Replacements in a minibinder against SecB

The target is the protein-export protein SecB from an Alphaproteobacteria bacterium.

Target sequence: MNGNGANGATDTKRRVTIGAQYVKDLSFESPNAPMSFNELETRPEIGIDLNVEARPLQDNHFEVVLHVTARAKRGDNILFLVELSYGAVASVPPVPDEARSRVVGSEVPKLLFPFARGIIANAVRDGGFPPFLIDPIDFDALYERAAAAQASEQQQEAGGQSAHEEESGD

Starting binder sequence: QSDFDFLWFKVRLKGDDEEREFIFFIDLDETEGELEAYFERFLERNPEFAPEFRRIEGRIKAAFRAARAARRARRR

Folding the sequences together gives this model.
């Protein structure tokens, strides 16, 4: 007998729930193998970039996709590049826009990231490298820092007029 | 230390049929060349957003340089 999500069966939903989770795309590139395996004792430099996107589905559901790029290099030589697009269906209760921004920008990525890092670690191991587990990321702290910076920017623009907060070029 | 090694920013980009929001977490340990390569791969996967993204790219790179400089100053 399998229970689906601890709180998914209750009628009172005040929190984000994550339903389906799935890999949308996974690629691994090791362009300099086997030469890249020559210096196992030298620790490579690892770089991580992420982006998160959300698109509305029906009602209060969104597809959230966490895109993770992990690069390993030694000097100018690329050891591997792994790219993962990890999706989930999130049920987001009706909340003010500020609360929704936190859900998409912090709560959902925080929940998905442990799965994504495990998938990446497996891909790296299968690529012939020692397993690599991305360090934990404090998504809440990053979101709060960015929100504070945005608030300061808006106060300065209110005093100076000509507000340009759109990054889309509208 | 690794907890705060990202530049975080949100962009809303207009595509063919819809606006889409992206939230980026950019590793401050990477070089500017690596950042540029990351953006080129992003745009290869998202070509409809390229014109609008290109317009803000310079501001993102300036923010990246500023964040790196601030971090180095604190570590010295």
């Amino acid at each position: 007998m399998n229970g689906n999500g601890a709180n998914g069966a209750t009628d009172t939903k005040r929190r984000v729930t994550i339903g389906a989770q799935y890999v949308k795309d996974l690629s691994f590139e090791s362009p300099n193998a086997p030469m890249s395996f020559n210096e196992l004792e030298t620790r490579p430099e690892i770089g991580i970039d992420l982006n998160v996107e959300a698109r509305p589905l029906q009602d209060n559901h969104f597809e959230v996709v966490l895109h993770v790029t992990a690069r390993a290099k030694r000097g100018d030589n690329i050891l591997f590049l792994v790219e993962l697009s990890y999706g989930a269906v999130a049920s987001v209760p009706p909340v003010p826009d500020e609360a929704r921004s936190r859900v998409v920008g912090s709560e959902v990525p925080k929940l998905l990231f442990p799965f994504a890092r495990g998938i990446i670690a497996n891909a790296v191991r299968d690529g012939g490298f020692p397993p690599f587990l991305i360090d934990p990321i404090d998504f809440d702290a990053l979101y709060e820092r960015a929100a504070a910076a945005q608030a300061s920017e808006q106060q300065q623009e209110a005093g100076g007029q000509s507000a340009h907060e759109e990054e889309s070029g509208d | 230390q690794s907890d705060f090694d990202f530049l975080w920013f949100k962009v809303r980009l207009k595509g063919d049929d819809e606006e889409r929001e992206f939230i980026f977490f950019i590793d401050l340990d990477e070089t500017e060349g690596e950042l540029e390569a990351y953006f080129e791969r992003f745009l290869e996967r998202n070509p409809e957003f390229a014109p609008e993204f290109r317009r803000i790219e310079g501001r993102i790179k300036a923010a990246f340089r500023a964040a790196r400089a601030a971090r180095r100053a604190r570590r010295r």

Every complex described here is a computer model, and every binding outcome is a prediction drawn from such models rather than a measurement.

The first variant combines three binder replacements, Phe6 to Leu, Glu34 to Arg and Glu52 to Lys, and is a far poorer predicted binder than the starting design. Originally, Phe6 rests against the target's hydrophobic Leu50, Ile137 and Leu142, Glu34 forms a salt bridge with target Lys73, and Glu52 has no lasting contact. A smaller side chain at 6 or a charge reversal beside Lys73 could each be costly, but the variant cannot be placed reliably on the target, so the cause stays open. The starting design remains the incumbent, the best so far.

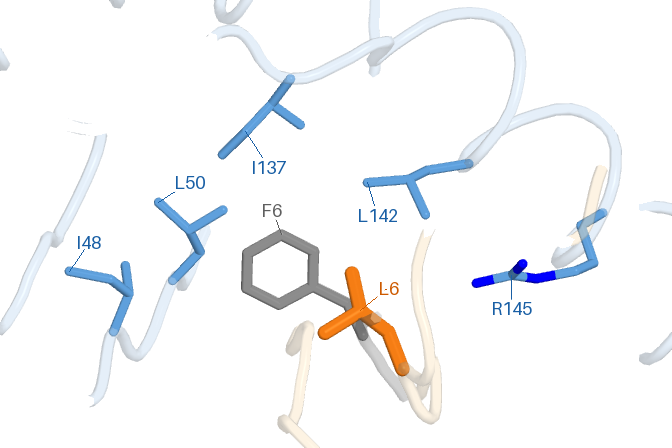
Phe6 to Leu near target Leu50, Ile137 and Leu142, with the old side chain gray, the new one orange and target residues blue. Only one of the repeated predictions is pictured each time, with dashes for its possible hydrogen bonds; the text follows the consensus of the predictions, so the two can differ.

Replacing binder Arg20 with Gln makes predicted affinity fall sharply. Arg20, on the binder's second strand, lies along target Glu53 and forms a salt bridge with it, despite the like charge of nearby Arg55. Neutral Gln only grazes target Arg55 and Pro56, and the binder sits differently, suggesting that the charge pair helps position it.

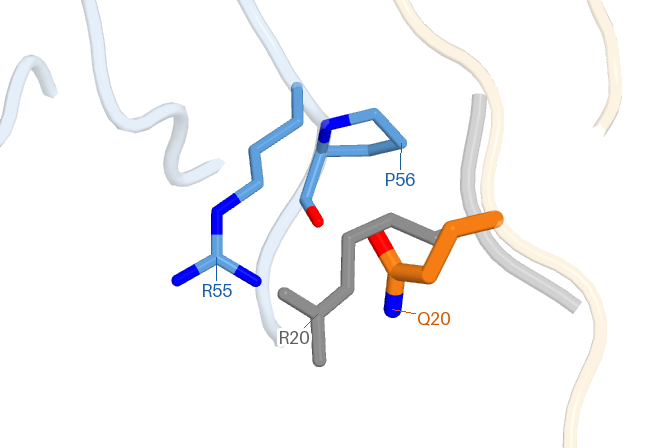
Arg20 to Gln near target Arg55 and Pro56, with the old binder superimposed on the new pose.

Binder Ile23 to Met is predicted to be highly damaging. Both residues make a backbone hydrogen bond with target Val52 and touch Val104 on a target helix, and Met also reaches Gly105. The contacts do not explain so large a loss, though compact, branched Ile may fit better than long, flexible Met.

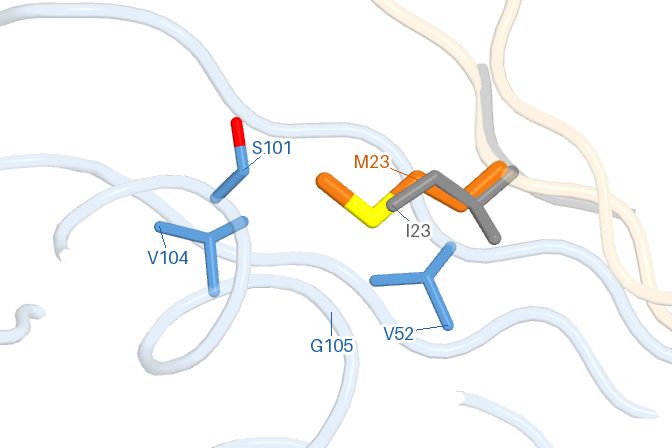
Ile23 to Met among target Val52, Ser101, Val104 and Gly105.

With binder Arg20 changed to Tyr, the design is expected to be a much weaker binder. Tyr leans against target Arg55 and hydrogen-bonds to it, but the Glu53 salt bridge is gone and the binder moves. Two unlike neutral residues have now given the same result, which points to the value of a positive charge facing Glu53.

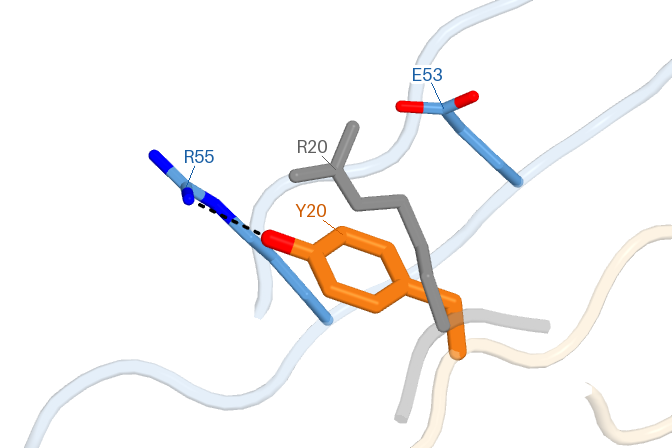
Arg20 to Tyr beside target Glu53 and Arg55.

Binder Glu18 to Asp is predicted to be advantageous. In its loop, Glu18 only brushes target Arg55, and the shorter Asp has no persistent contact. Elsewhere, binder Arg41 settles against target Glu83, while binder Asp3 approaches the like-charged target Asp135. These changes offer no clear explanation for the gain. The variant becomes the incumbent.

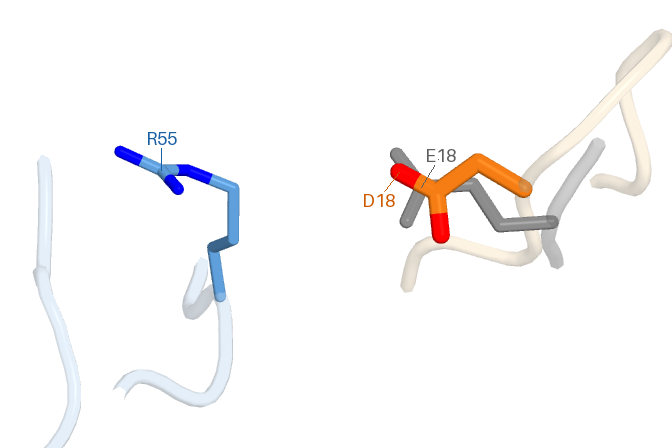
Glu18 to Asp near target Arg55.

Adding Phe6 to Pro, Glu44 to Arg and Ala63 to Arg gives a better predicted binder. Pro6 retains only target Leu142 from the hydrophobic patch that Phe6 covered, while binder Phe4 gains contact with target Ile137. Arg63, on the binder's second helix, makes a new salt bridge with target Glu153, and position 44 has no stable contact before or after. No single replacement can be credited, but a ring as large as Phe is evidently dispensable at 6 in this setting. All three join Asp18 in the new incumbent.

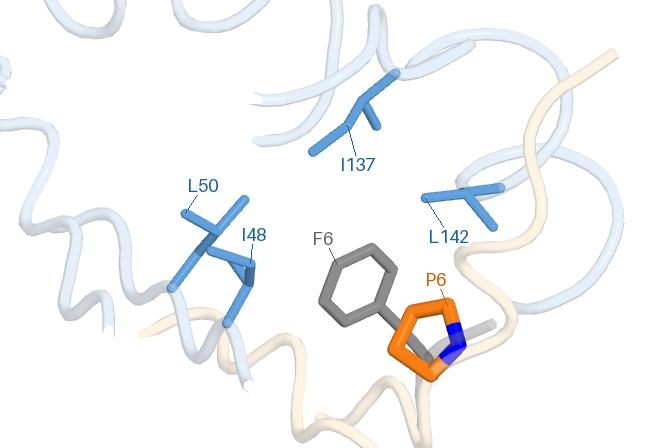
Phe6 to Pro near target Ile48, Leu50, Ile137 and Leu142.

Predicted affinity falls steeply when binder Phe25 becomes Val. Phe25 pairs its backbone with target Leu50 and sets its ring among Leu50, Phe139 and Leu142, linking a target strand and helix. Val keeps the Leu50 contacts but loses both helix residues, and the binder shifts. Hydrophobicity alone seems insufficient without the reach.

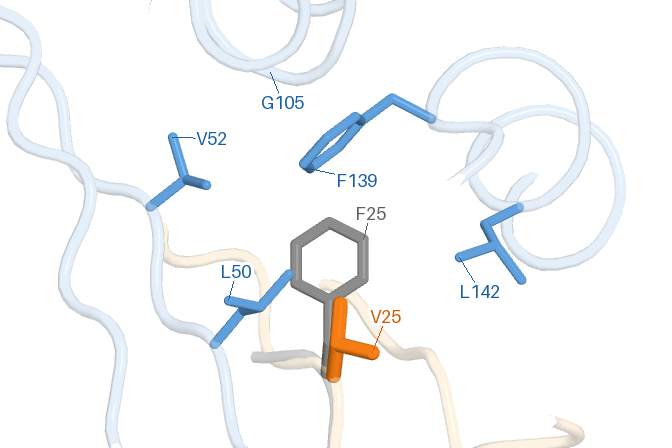
Phe25 to Val among target Leu50, Phe139 and Leu142.

Together, binder Asp5 to Leu, Glu21 to Asp and Arg41 to Gln make a much poorer predicted binder. Leu5 gives up the salt bridge to target Arg145. Gln41 trades a salt bridge with target Glu83 and contact with Leu81 for a hydrogen bond to Arg71. Asp21 gains a backbone hydrogen bond with target Ala54, which Glu21 hardly met. The lost charge pairs are plausible causes, although neither is tested alone.

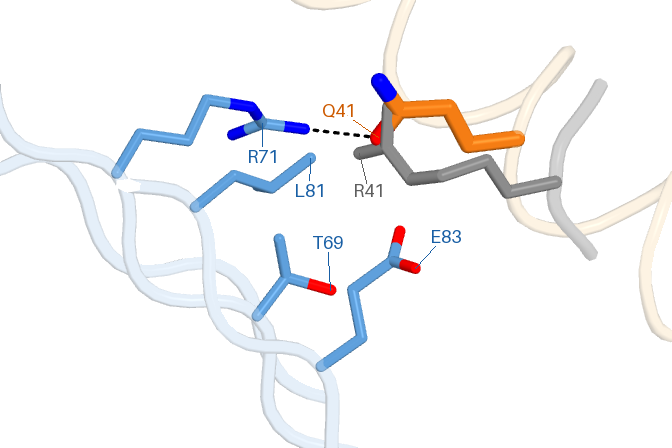
Arg41 to Gln among target Arg71, Leu81 and Glu83.

The combination of binder Phe4 to Ser, Trp8 to Arg and Asp27 to Asn is predicted to be severely damaging. Ser4 loses the ring's hydrophobic contacts with target Ile48 and Ile137. Trp8 lay against target Tyr143 and Ala146, whereas Arg8 leaves Tyr143 and brings a positive charge close to Arg145. Asn27 keeps the hydrogen bond from its backbone to target Asp49 but lacks the one Asp made to the Ile48 backbone. The binder is displaced, and any of the three could contribute.

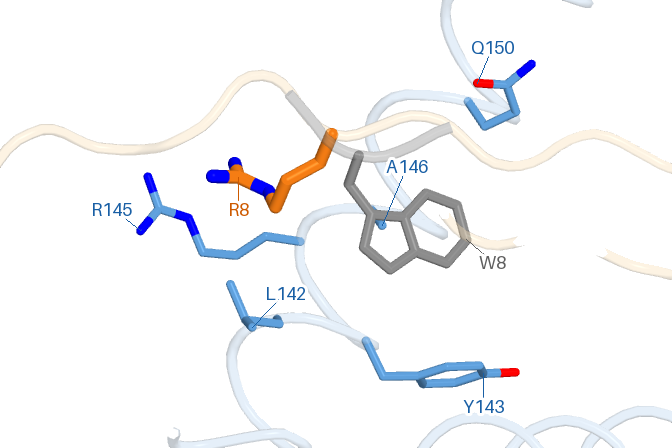
Trp8 to Arg against target Leu142, Tyr143, Arg145 and Ala146.

Binder Phe25 to Ala is expected to give a far weaker binder. Like Val, Ala preserves the backbone pairing and contact with target Leu50 while losing Phe139 and Leu142, and again the binder moves. The repetition supports the inference that this hydrophobic hollow needs a large side chain.

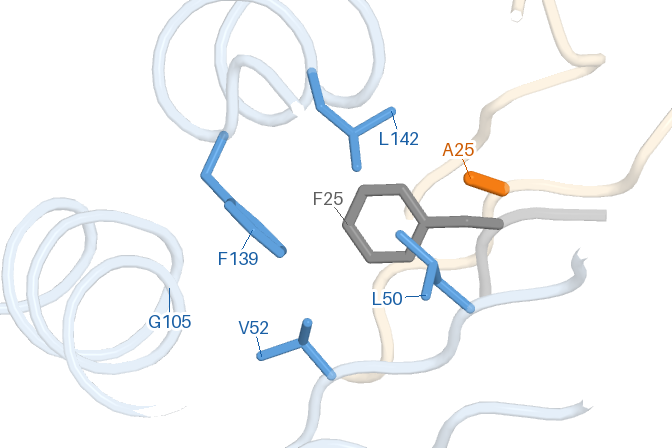
Phe25 to Ala among target Leu50, Phe139 and Leu142.

Changing binder Phe24 to Val brings a large fall in predicted affinity. Phe24 lies against target Asn51, and the variant yields no dependable arrangement to compare. The ring may cover the target strand or support the binder's own fold, and the contacts cannot distinguish these roles.

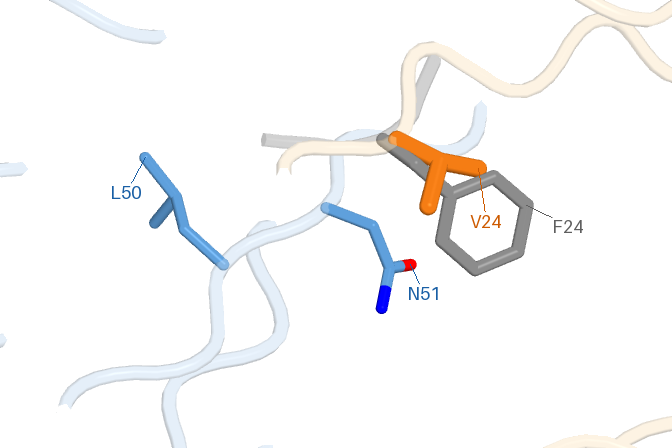
Phe24 to Val near target Leu50 and Asn51.

A variant with binder Tyr38 replaced by Asn is a much poorer predicted binder. From the binder's first helix, Tyr38 rests on target Asp49 and Thr69 and hydrogen-bonds to Asn51 and the Leu50 backbone. Asn retains only the Asp49 contact. Although polar, it is probably too short to do the work of a broad ring tipped with a hydroxyl.

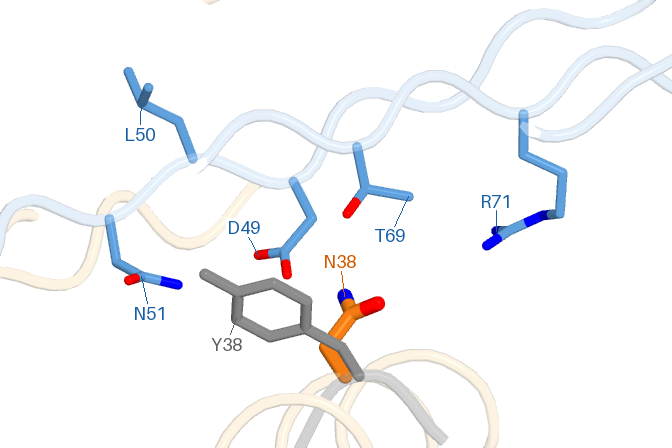
Tyr38 to Asn near target Asp49, Leu50, Asn51 and Thr69.

With binder Ile26 to Tyr, Glu30 to Trp and Thr31 to Gln, predicted affinity drops markedly. Tyr26 loses Ile's contact with target Asp49. Trp30 lies against Asp49 instead, removing a like-charge encounter but also the salt bridge with target Arg71. Gln31 loses a faint contact with target Lys73. The binder shifts and Phe25 no longer pairs its backbone with target Leu50, so the added bulk may collectively disturb the strand pairing.

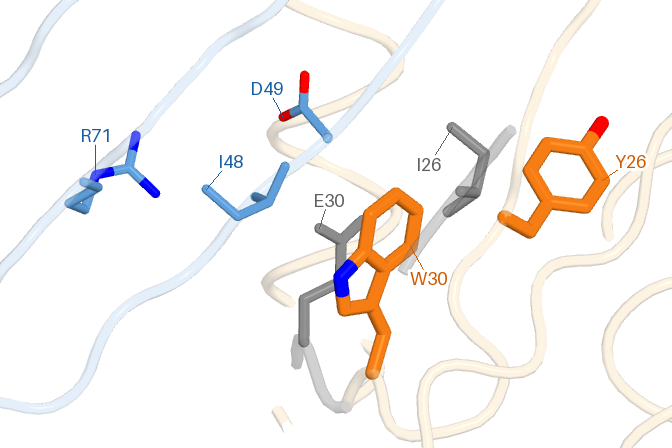
Glu30 to Trp and Ile26 to Tyr near target Ile48, Asp49 and Arg71.

Binder Phe4 to Leu, Lys10 to Ala and Ile23 to His are together predicted to be very damaging. Leu4 leaves target Ile48 and Ile137, making a backbone hydrogen bond to Arg145 instead, and Ala10 cannot keep Lys's hydrogen bond to target Ser101. His23 stays paired with target Val52 but exchanges Val104 for Ser101 and Gly105. The binder moves, and its Phe25 loses target Phe139. The result fits the preference for Ile seen with Met23, without isolating it.

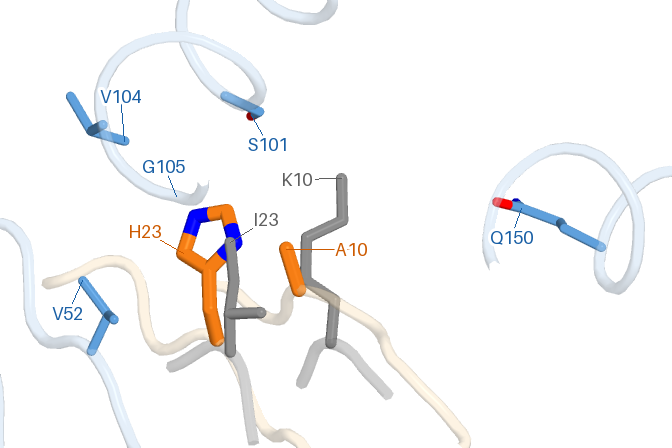
Ile23 to His and Lys10 to Ala near target Val52, Ser101, Val104 and Gly105.

Binder Arg12 to Ala is predicted to be tolerated, with essentially no change. Neither residue at this position on the first strand keeps a contact with the target, which probably explains the indifference. The incumbent stays.

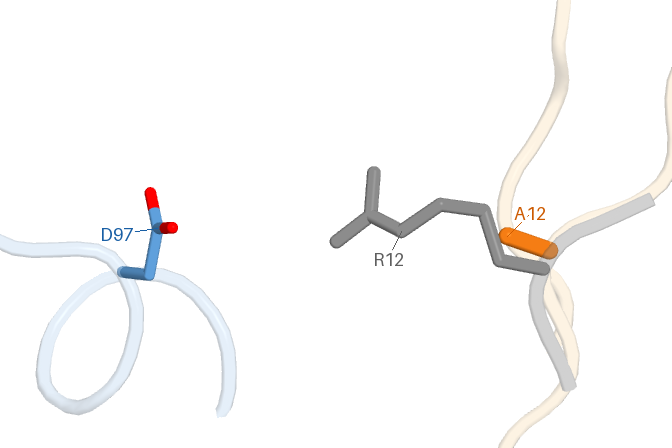
Arg12 to Ala near target Asp97.

The best design overall carries Phe6 to Pro, Glu18 to Asp, Glu44 to Arg and Ala63 to Arg. It is a better predicted binder than the starting design, and its interface is modelled with confidence.

Final binder sequence: QSDFDPLWFKVRLKGDDDEREFIFFIDLDETEGELEAYFERFLRRNPEFAPEFRRIEGRIKARFRAARAARRARRR

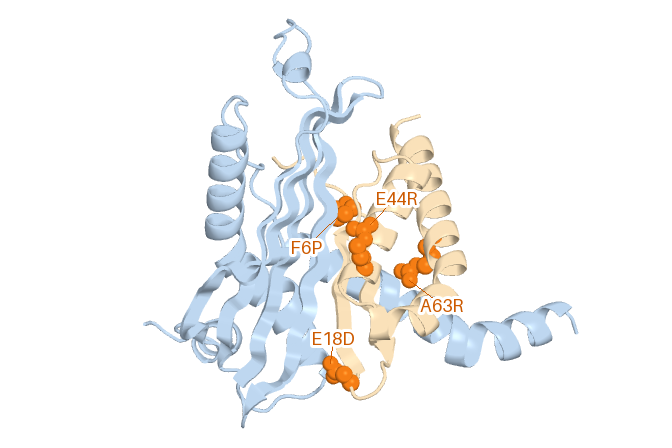
The final complex, with the target pale blue, the binder pale orange and side chains that differ from the start shown as orange spheres.

The predictions favor a binder strand paired with the target backbone at Leu50 and Val52, with side chains that fit closely around it. Single replacements support a large aromatic at binder position 25 reaching target Phe139 and Leu142, Ile at 23 against Val104, Phe at 24 over Asn51, a positive charge at 20 facing Glu53, and Tyr at 38 supplying both a ring and hydrogen bonds. Asp is also preferred to Glu at 18, for unclear reasons.

Evidence from combined replacements is less certain. It favors keeping binder Phe4 against target Ile48 and Ile137 and binder Trp8 against Tyr143 and Ala146. It also favors the peripheral salt bridges from binder Asp5, Glu30, Glu34, Arg41 and Arg63 to target Arg145, Arg71, Lys73, Glu83 and Glu153, respectively. Position 12 accepts Ala, and position 6 can take Pro alongside its companion replacements. The predictions argue against shrinking the aromatics at 24, 25 and 38, neutralizing Arg20, or trading the fit of Ile23 for a longer side chain.